# Nanobody mutations against a BON domain-containing protein

The target was a BON domain-containing protein from a Chloroflexota bacterium.

Target sequence: MTMTNETVYVPTDEDILESLHTLVRSHDQVRLSRSYFTYTVVSGVVKLVGNVKTPIVRRAFKDGVLQLAGVSAVDDTELYDDETILWAVGKVLPFGIRARLNHGAVALSGALPAGASAEEIVANVGEIPGVRLVTFN

Starting nanobody, numbered sequentially along the chain: QVQLVESGGGLVQPGGRLRLSCAASGFTFSDGSFQWYRQSPGTERELVAAIYRLGGSTDYGDSVKGRFTISRDNAKTTVYLEMNSLKPEDTATYYCSAFVDGEFYWGRGTQVTVSS

Here is the predicted structure of the unmutated complex.
Amino acid sequence: MTMTNETVYVPTDEDILESLHTLVRSHDQVRLSRSYFTYTVVSGVVKLVGNVKTPIVRRAFKDGVLQLAGVSAVDDTELYDDETILWAVGKVLPFGIRARLNHGAVALSGALPAGASAEEIVANVGEIPGVRLVTFN
Amino acid sequence: QVQLVESGGGLVQPGGRLRLSCAASGFTFSDGSFQWYRQSPGTERELVAAIYRLGGSTDYGDSVKGRFTISRDNAKTTVYLEMNSLKPEDTATYYCSAFVDGEFYWGRGTQVTVSS
Repeated sequence: MTMTNETVYVPTDEDILESLHTLVRSHDQVRLSRSYFTYTVVSGVVKLVGNVKTPIVRRAFKDGVLQLAGVSAVDDTELYDDETILWAVGKVLPFGIRARLNHGAVALSGALPAGASAEEIVANVGEIPGVRLVTFN
Repeated sequence: QVQLVESGGGLVQPGGRLRLSCAASGFTFSDGSFQWYRQSPGTERELVAAIYRLGGSTDYGDSVKGRFTISRDNAKTTVYLEMNSLKPEDTATYYCSAFVDGEFYWGRGTQVTVSS
């Protein structure tokens, strides 16, 4: 291919990916969750997958990515935070059982009510989007 | 010990209003995020409203958006749920919950009944 005409620069997916790496390194609260998420870029669309700590950090991550040159959209439908996961946990957890969350790892504690099954509780919590593992202490 | 005590439930006509309160103790109130859940007999529990620890950002279940408002009063260590335009479908036991220092705690619940 002969490049004899002036070429208008448009950020490539690789250029966007480099900007993403820099964004993550420079944003303290996003960087703290670095080992719990991944991202990909296809045709200017960035997909975020994994876990961060809070809805504020999740929103800041999405908004920061949207501001990068060449990004047309952000798909964050598989990006989760512990507080939003906790709301779903609250729908299925027996009253009196406590939950501690860390990037989708859920540690349950407390006395089981009569007739309750620890195995069923663990299974129900484990089916929540964004939950990576469940323990019962 | 963390304690959450709900109050303000009762019987109300369709279209009416109620305000639920959740008195919190046993932790630094400003460190908590809070939620209201509800459950009717024979149904699954649902999230009604949530209020975040910092800045007071809020979120709502689809069935209550525009009718219910969650708020917090740090001076009184109390969370509120203002319920307007009440419907028979809002009949449930309402539970306050707190997420504090990575742990999730429940209140004991208060009954709301909206008669048709």

All structures and outcomes described here were predicted by computation, and none was measured experimentally.

## Gly102Phe

Gly102, in the binder's CDR3 loop, only grazed target Ala99, Arg100 and Leu101. After Gly102Phe, the binder was predicted to hold the target more loosely than the starting design did. No reliable pose emerged, so the cause was unclear; the loop may not have accommodated a ring in place of flexible glycine. The starting sequence remained the working design.

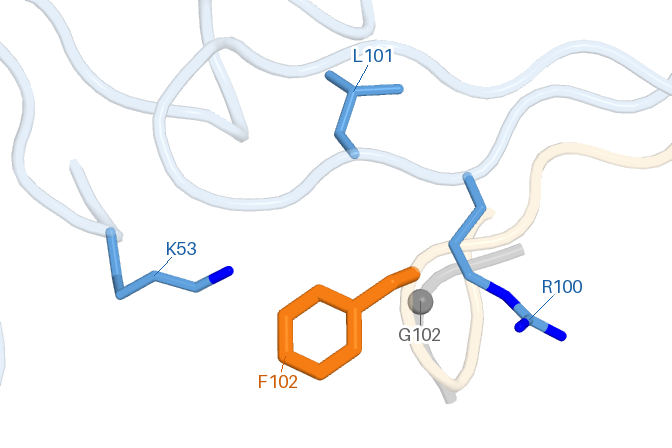
Gly102Phe, with the old residue in gray, the new side chain in orange, and target Lys53, Arg100 and Leu101 in blue. Dashes in these pictures mark polar contacts in a single prediction; only those that persist from model to model count as bonds in the text.

## Phe99Asp and Tyr105Leu

In CDR3, Phe99 lay against target Glu83 and Leu86, and Tyr105 against target Arg98. As a variant of the working design, this candidate was a weaker predicted binder and was dropped. Its placement was uncertain. Aspartate near the acidic Glu83 may have been unfavorable, but neither mutation was tested alone.

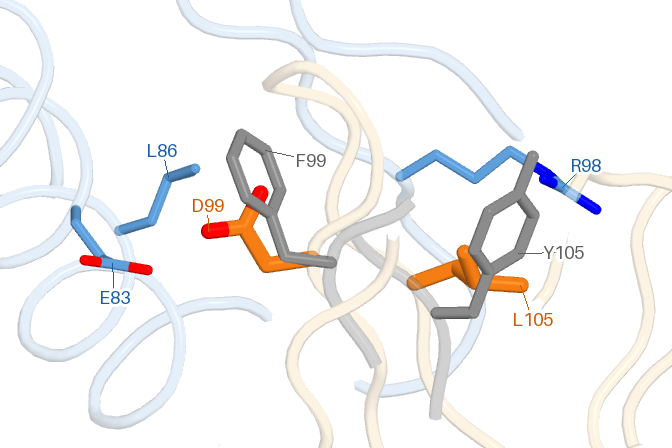
Phe99Asp and Tyr105Leu with target Glu83, Leu86 and Arg98.

## Ser33Arg

Ser33 in CDR1 made marginal contact with target Glu83. In the Ser33Arg variant, the binder's predicted hold was weaker, so serine stayed. The complex could not be modelled with confidence. Although its charge complemented Glu83, arginine may have been too bulky here.

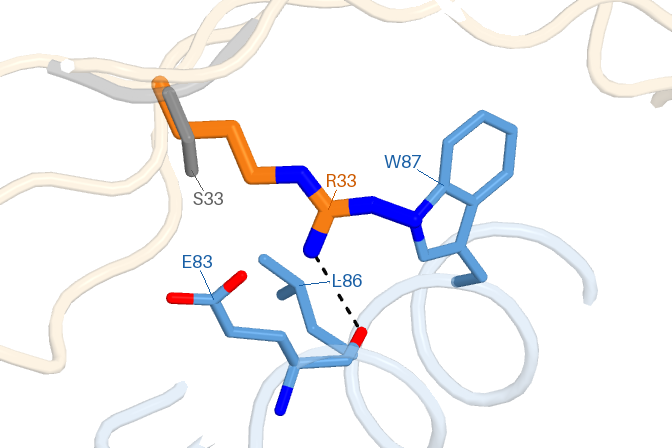
Ser33Arg with target Glu83, Leu86 and Trp87.

## Ala50Pro and Glu103Asp

Ala50 in CDR2 touched target Trp87, while Glu103 in CDR3 formed salt bridges with target Arg98 and Arg100. After both mutations, the binder was predicted to grip more tightly, and it became the working design.

Pro50 still touched Trp87, and Asp103 kept the packing and salt bridge with Arg100 but not the bridge to Arg98. These contacts did not explain the gain, which could have come from either mutation or both.

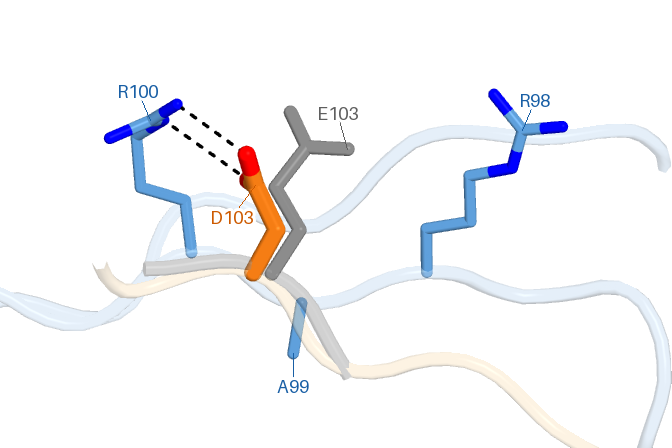
Glu103Asp with target Arg98, Ala99 and Arg100.

## Tyr105His

The binder's Tyr105 rested against target Arg98. The Tyr105His candidate was a far weaker predicted binder than the working design and was discarded. It had no dependable pose, leaving no contacts to explain so large a loss.

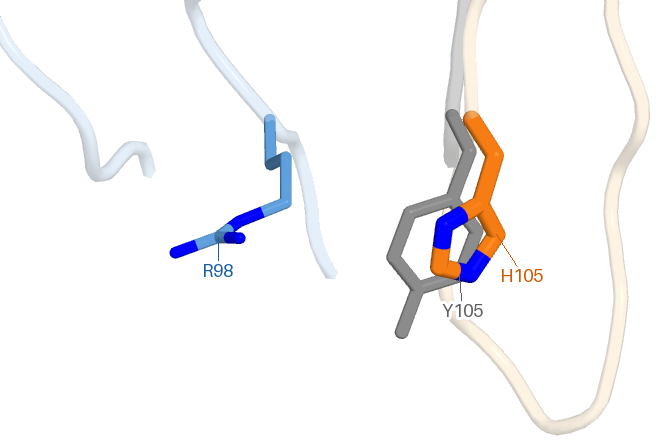
Tyr105His with target Arg98.

## Pro50Ala and Phe104Glu

The binder's Pro50 touched target Trp87. Phe104 in CDR3 sat against target Leu86, Gly90, Leu93 and Ala99, with a backbone hydrogen bond to Ala99. With both mutations, the modelled hold was far weaker, and neither was kept.

The binder could not be placed reliably. Putting a carboxylate on a nonpolar patch was a plausible cause, although the return to alanine may have contributed.

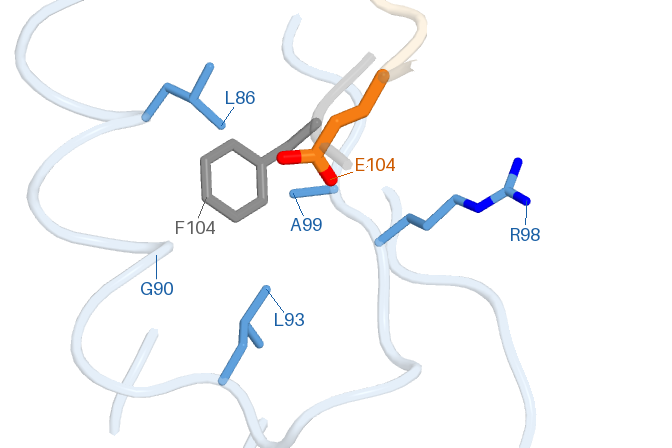
Phe104Glu with target Leu86, Gly90, Leu93, Arg98 and Ala99.

## Phe99Ile

In the working design, Phe99 contacted target Glu83, Leu86 and Leu101. After Phe99Ile, the binder was predicted to hold on far more tightly, and the mutation was carried forward.

Ile99 packed against target Leu86 and Trp87. Elsewhere, binder Ser33 met Trp87, Gln39 met target Phe95, and Arg53 formed a salt bridge with Glu83. The binder lost Tyr37's hydrogen bond to the Trp87 backbone, Leu47's contact with Trp87 and Tyr52's with target Pro55. A compact, branched hydrophobic side chain probably let it settle differently against the target helix.

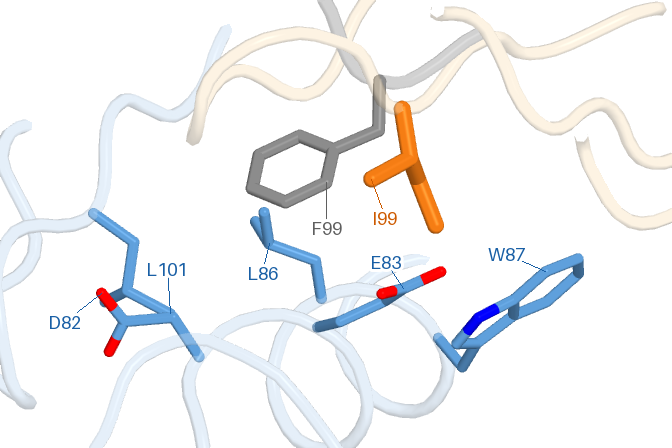
Phe99Ile with target Asp82, Glu83, Leu86, Trp87 and Leu101.

## Phe34Trp

Phe34 in CDR1 scarcely reached target Trp87. As a variant of the working design, Phe34Trp was a far weaker binder in the prediction and was rejected.

Trp34 remained just as peripheral. Binder Tyr105 gained a hydrogen bond to target Arg98, and Phe104 lost contact with target Val89. These small shifts hardly explained the loss; the larger ring may have disturbed the nanobody's own core.

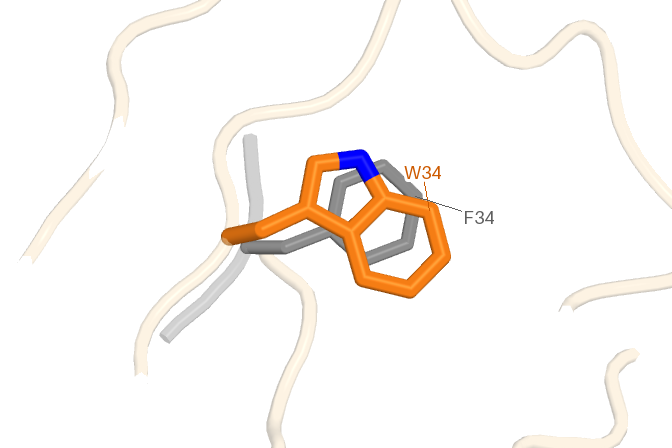
Phe34Trp, with no target residue near enough to be drawn.

## Tyr105Glu

The binder's Tyr105 still leaned on target Arg98. In the Tyr105Glu variant, the predicted hold was essentially unchanged, and the working design kept tyrosine.

Glu105 also packed against Arg98, without a salt bridge. Binder Tyr37 and Tyr52 regained their earlier contacts, while Ser33, Gln39 and Arg53 lost their new ones. An aromatic ring thus seemed dispensable in this background, despite histidine's poor showing in an earlier one.

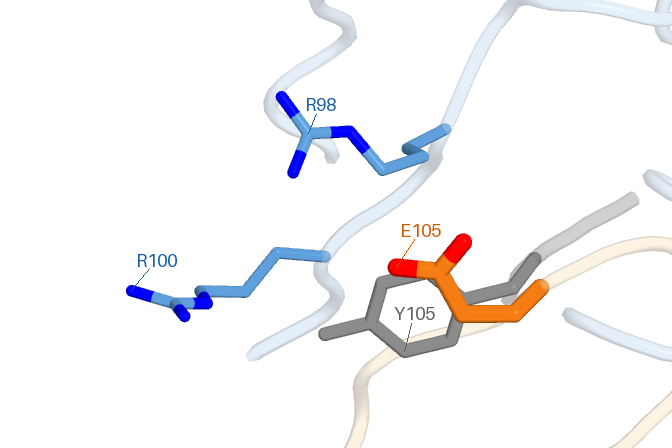
Tyr105Glu with target Arg98 and Arg100.

## Ile51Ala

Ile51 in CDR2 only brushed target Trp87. After Ile51Ala, the binder was expected to hold more loosely than the working design, so isoleucine stayed.

Ala51 had no consistent target contact. Among other shifts, binder Gln39 and Arg45 stopped packing against target Phe95, while Tyr37 and Leu47 regained contact with Trp87. Isoleucine probably supported the binding surface from within the fold.

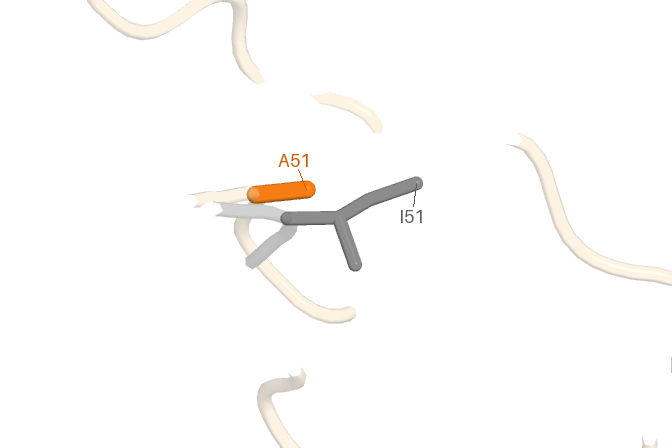
Ile51Ala, with the old binder laid onto the new pose and no target residue close enough to draw.

## Gly102Phe alongside Pro50, Ile99 and Asp103

The binder's Gly102 now shared a backbone hydrogen bond with target Leu101. In this background, Gly102Phe was a stronger predicted binder than the working design and replaced it.

Phe102 kept the hydrogen bond and added packing against target Lys53, Thr54 and Asp82. Since the same mutation had hurt the starting design, the intervening changes may have positioned the loop so that the ring could reach this surface. Which of them mattered was not isolated.

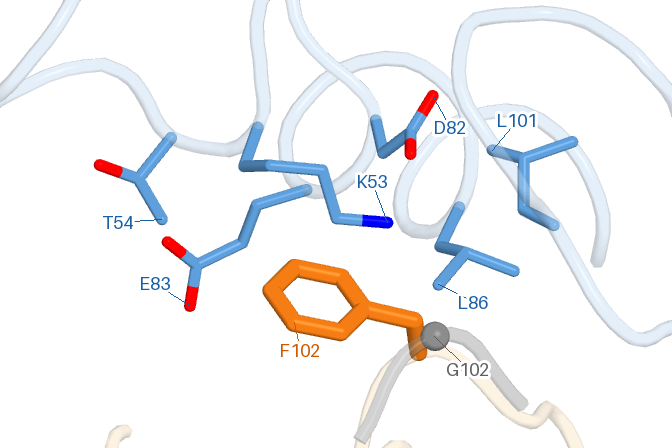
Gly102Phe with target Lys53, Thr54, Asp82 and Leu101 among its neighbors.

## Ile99Thr

The binder's Ile99 lay against target Leu86 and Trp87. In the Ile99Thr variant, the computed hold was weaker, and isoleucine was retained.

Thr99 only skimmed Leu86. Binder Ser33 traded its Trp87 contact for a hydrogen bond to target Glu83, while Gln39 and Phe104 lost target Phe95 and Val89, respectively. Threonine, also branched but smaller and polar, likely covered the hydrophobic patch less well.

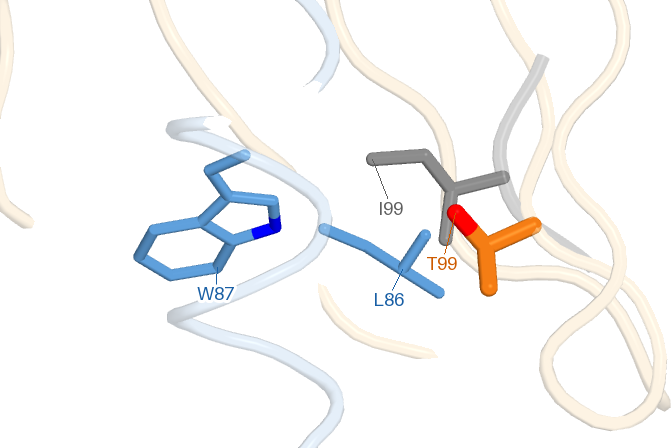
Ile99Thr with target Leu86 and Trp87.

## Tyr52Phe and Ile99Val

Tyr52 in CDR2 touched target Trp87, and Ile99 touched both Trp87 and Leu86. After the paired mutations, the binder was predicted to hold far more loosely than the working design, and the candidate was set aside.

Phe52 still met Trp87, but Val99 reached only Leu86. Binder Ser33 and Phe104 lost some packing, and Trp106 lost its hydrogen bond to the target's Leu93 backbone. Valine may have been too short, though removing the tyrosine hydroxyl could also have mattered.

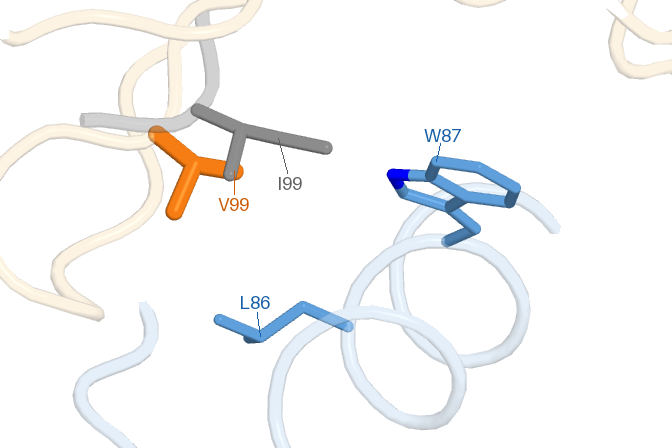
Ile99Val with target Leu86 and Trp87.

## Phe104Val

The binder's Phe104 covered target Val89, Gly90 and Leu93 and shared a backbone hydrogen bond with target Ala99. Compared with the working design, Phe104Val was a far weaker predicted binder and was not adopted.

No trustworthy pose was found. Because valine is also nonpolar, the result suggested that this patch needed the reach and broad face of the ring as well as its hydrophobicity.

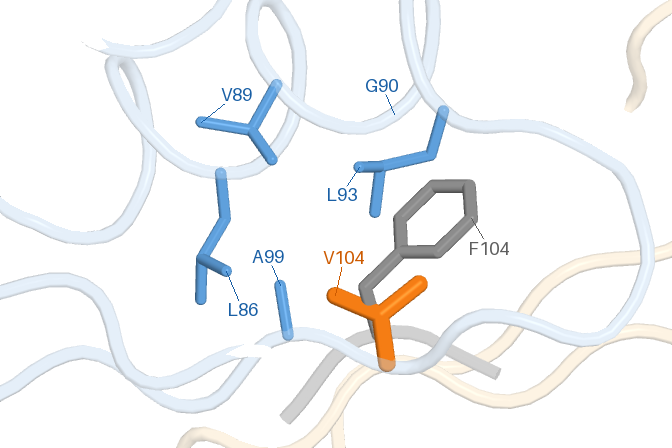
Phe104Val with target Leu86, Val89, Gly90, Leu93 and Ala99.

## Phe102Asp

The binder's Phe102 rested on target Lys53, Thr54 and Asp82, with its backbone hydrogen-bonded to target Leu101. In the Phe102Asp variant, the predicted hold was weaker, so phenylalanine stayed.

Asp102 preserved the backbone bond and formed a salt bridge with Lys53, but sat close to the negative Asp82. Repulsion and lost packing probably outweighed the new charge pair.

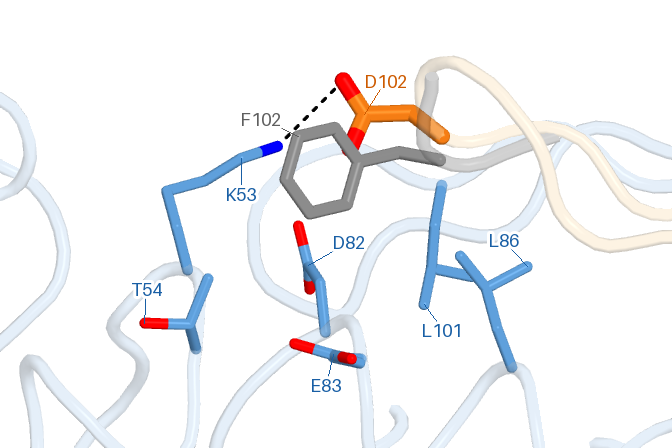
Phe102Asp with nearby target residues, including Lys53, Thr54, Asp82 and Leu101.

## Final design: Ala50Pro, Phe99Ile, Gly102Phe and Glu103Asp

The best design carried these four mutations and was predicted to bind far more strongly than the start, with a confidently modelled interface.

Final sequence: QVQLVESGGGLVQPGGRLRLSCAASGFTFSDGSFQWYRQSPGTERELVAPIYRLGGSTDYGDSVKGRFTISRDNAKTTVYLEMNSLKPEDTATYYCSAIVDFDFYWGRGTQVTVSS

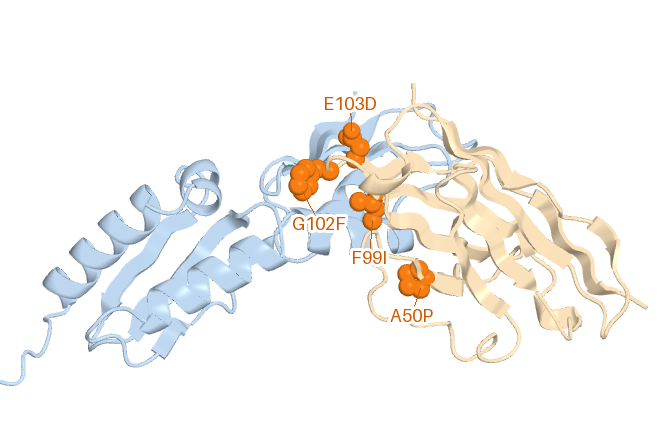
The final complex, with the target in pale blue, the binder in pale orange and the side chains that differ from the start as orange spheres.

## What the predictions favored

The predictions favored a CDR3 with well-fitted hydrophobic side chains: isoleucine at 99 against target Leu86 and Trp87, and phenylalanine at 104 over target Val89, Gly90 and Leu93. Phenylalanine at 102 helped once Pro50, Ile99 and Asp103 were present. The backbones of binder residues 102 and 104 paired with the target strand at Leu101 and Ala99. The acidic Asp103 complemented target Arg98 and Arg100, and either tyrosine or glutamate served at 105.

Around this loop, binder Ser33, Gln35, Pro50 and Tyr52 surrounded target Trp87, and Arg53 paired with target Glu83. Framework residues Gln39, Arg45, Tyr95 and Trp106 gathered around target Phe95, although none was tested by mutation.

The predictions disfavored smaller or polar replacements for binder Ile99 and Phe104, aspartate at 102, arginine at 33 and histidine at 105. They also favored leaving Phe34 and Ile51 intact, even though both hardly reached the target.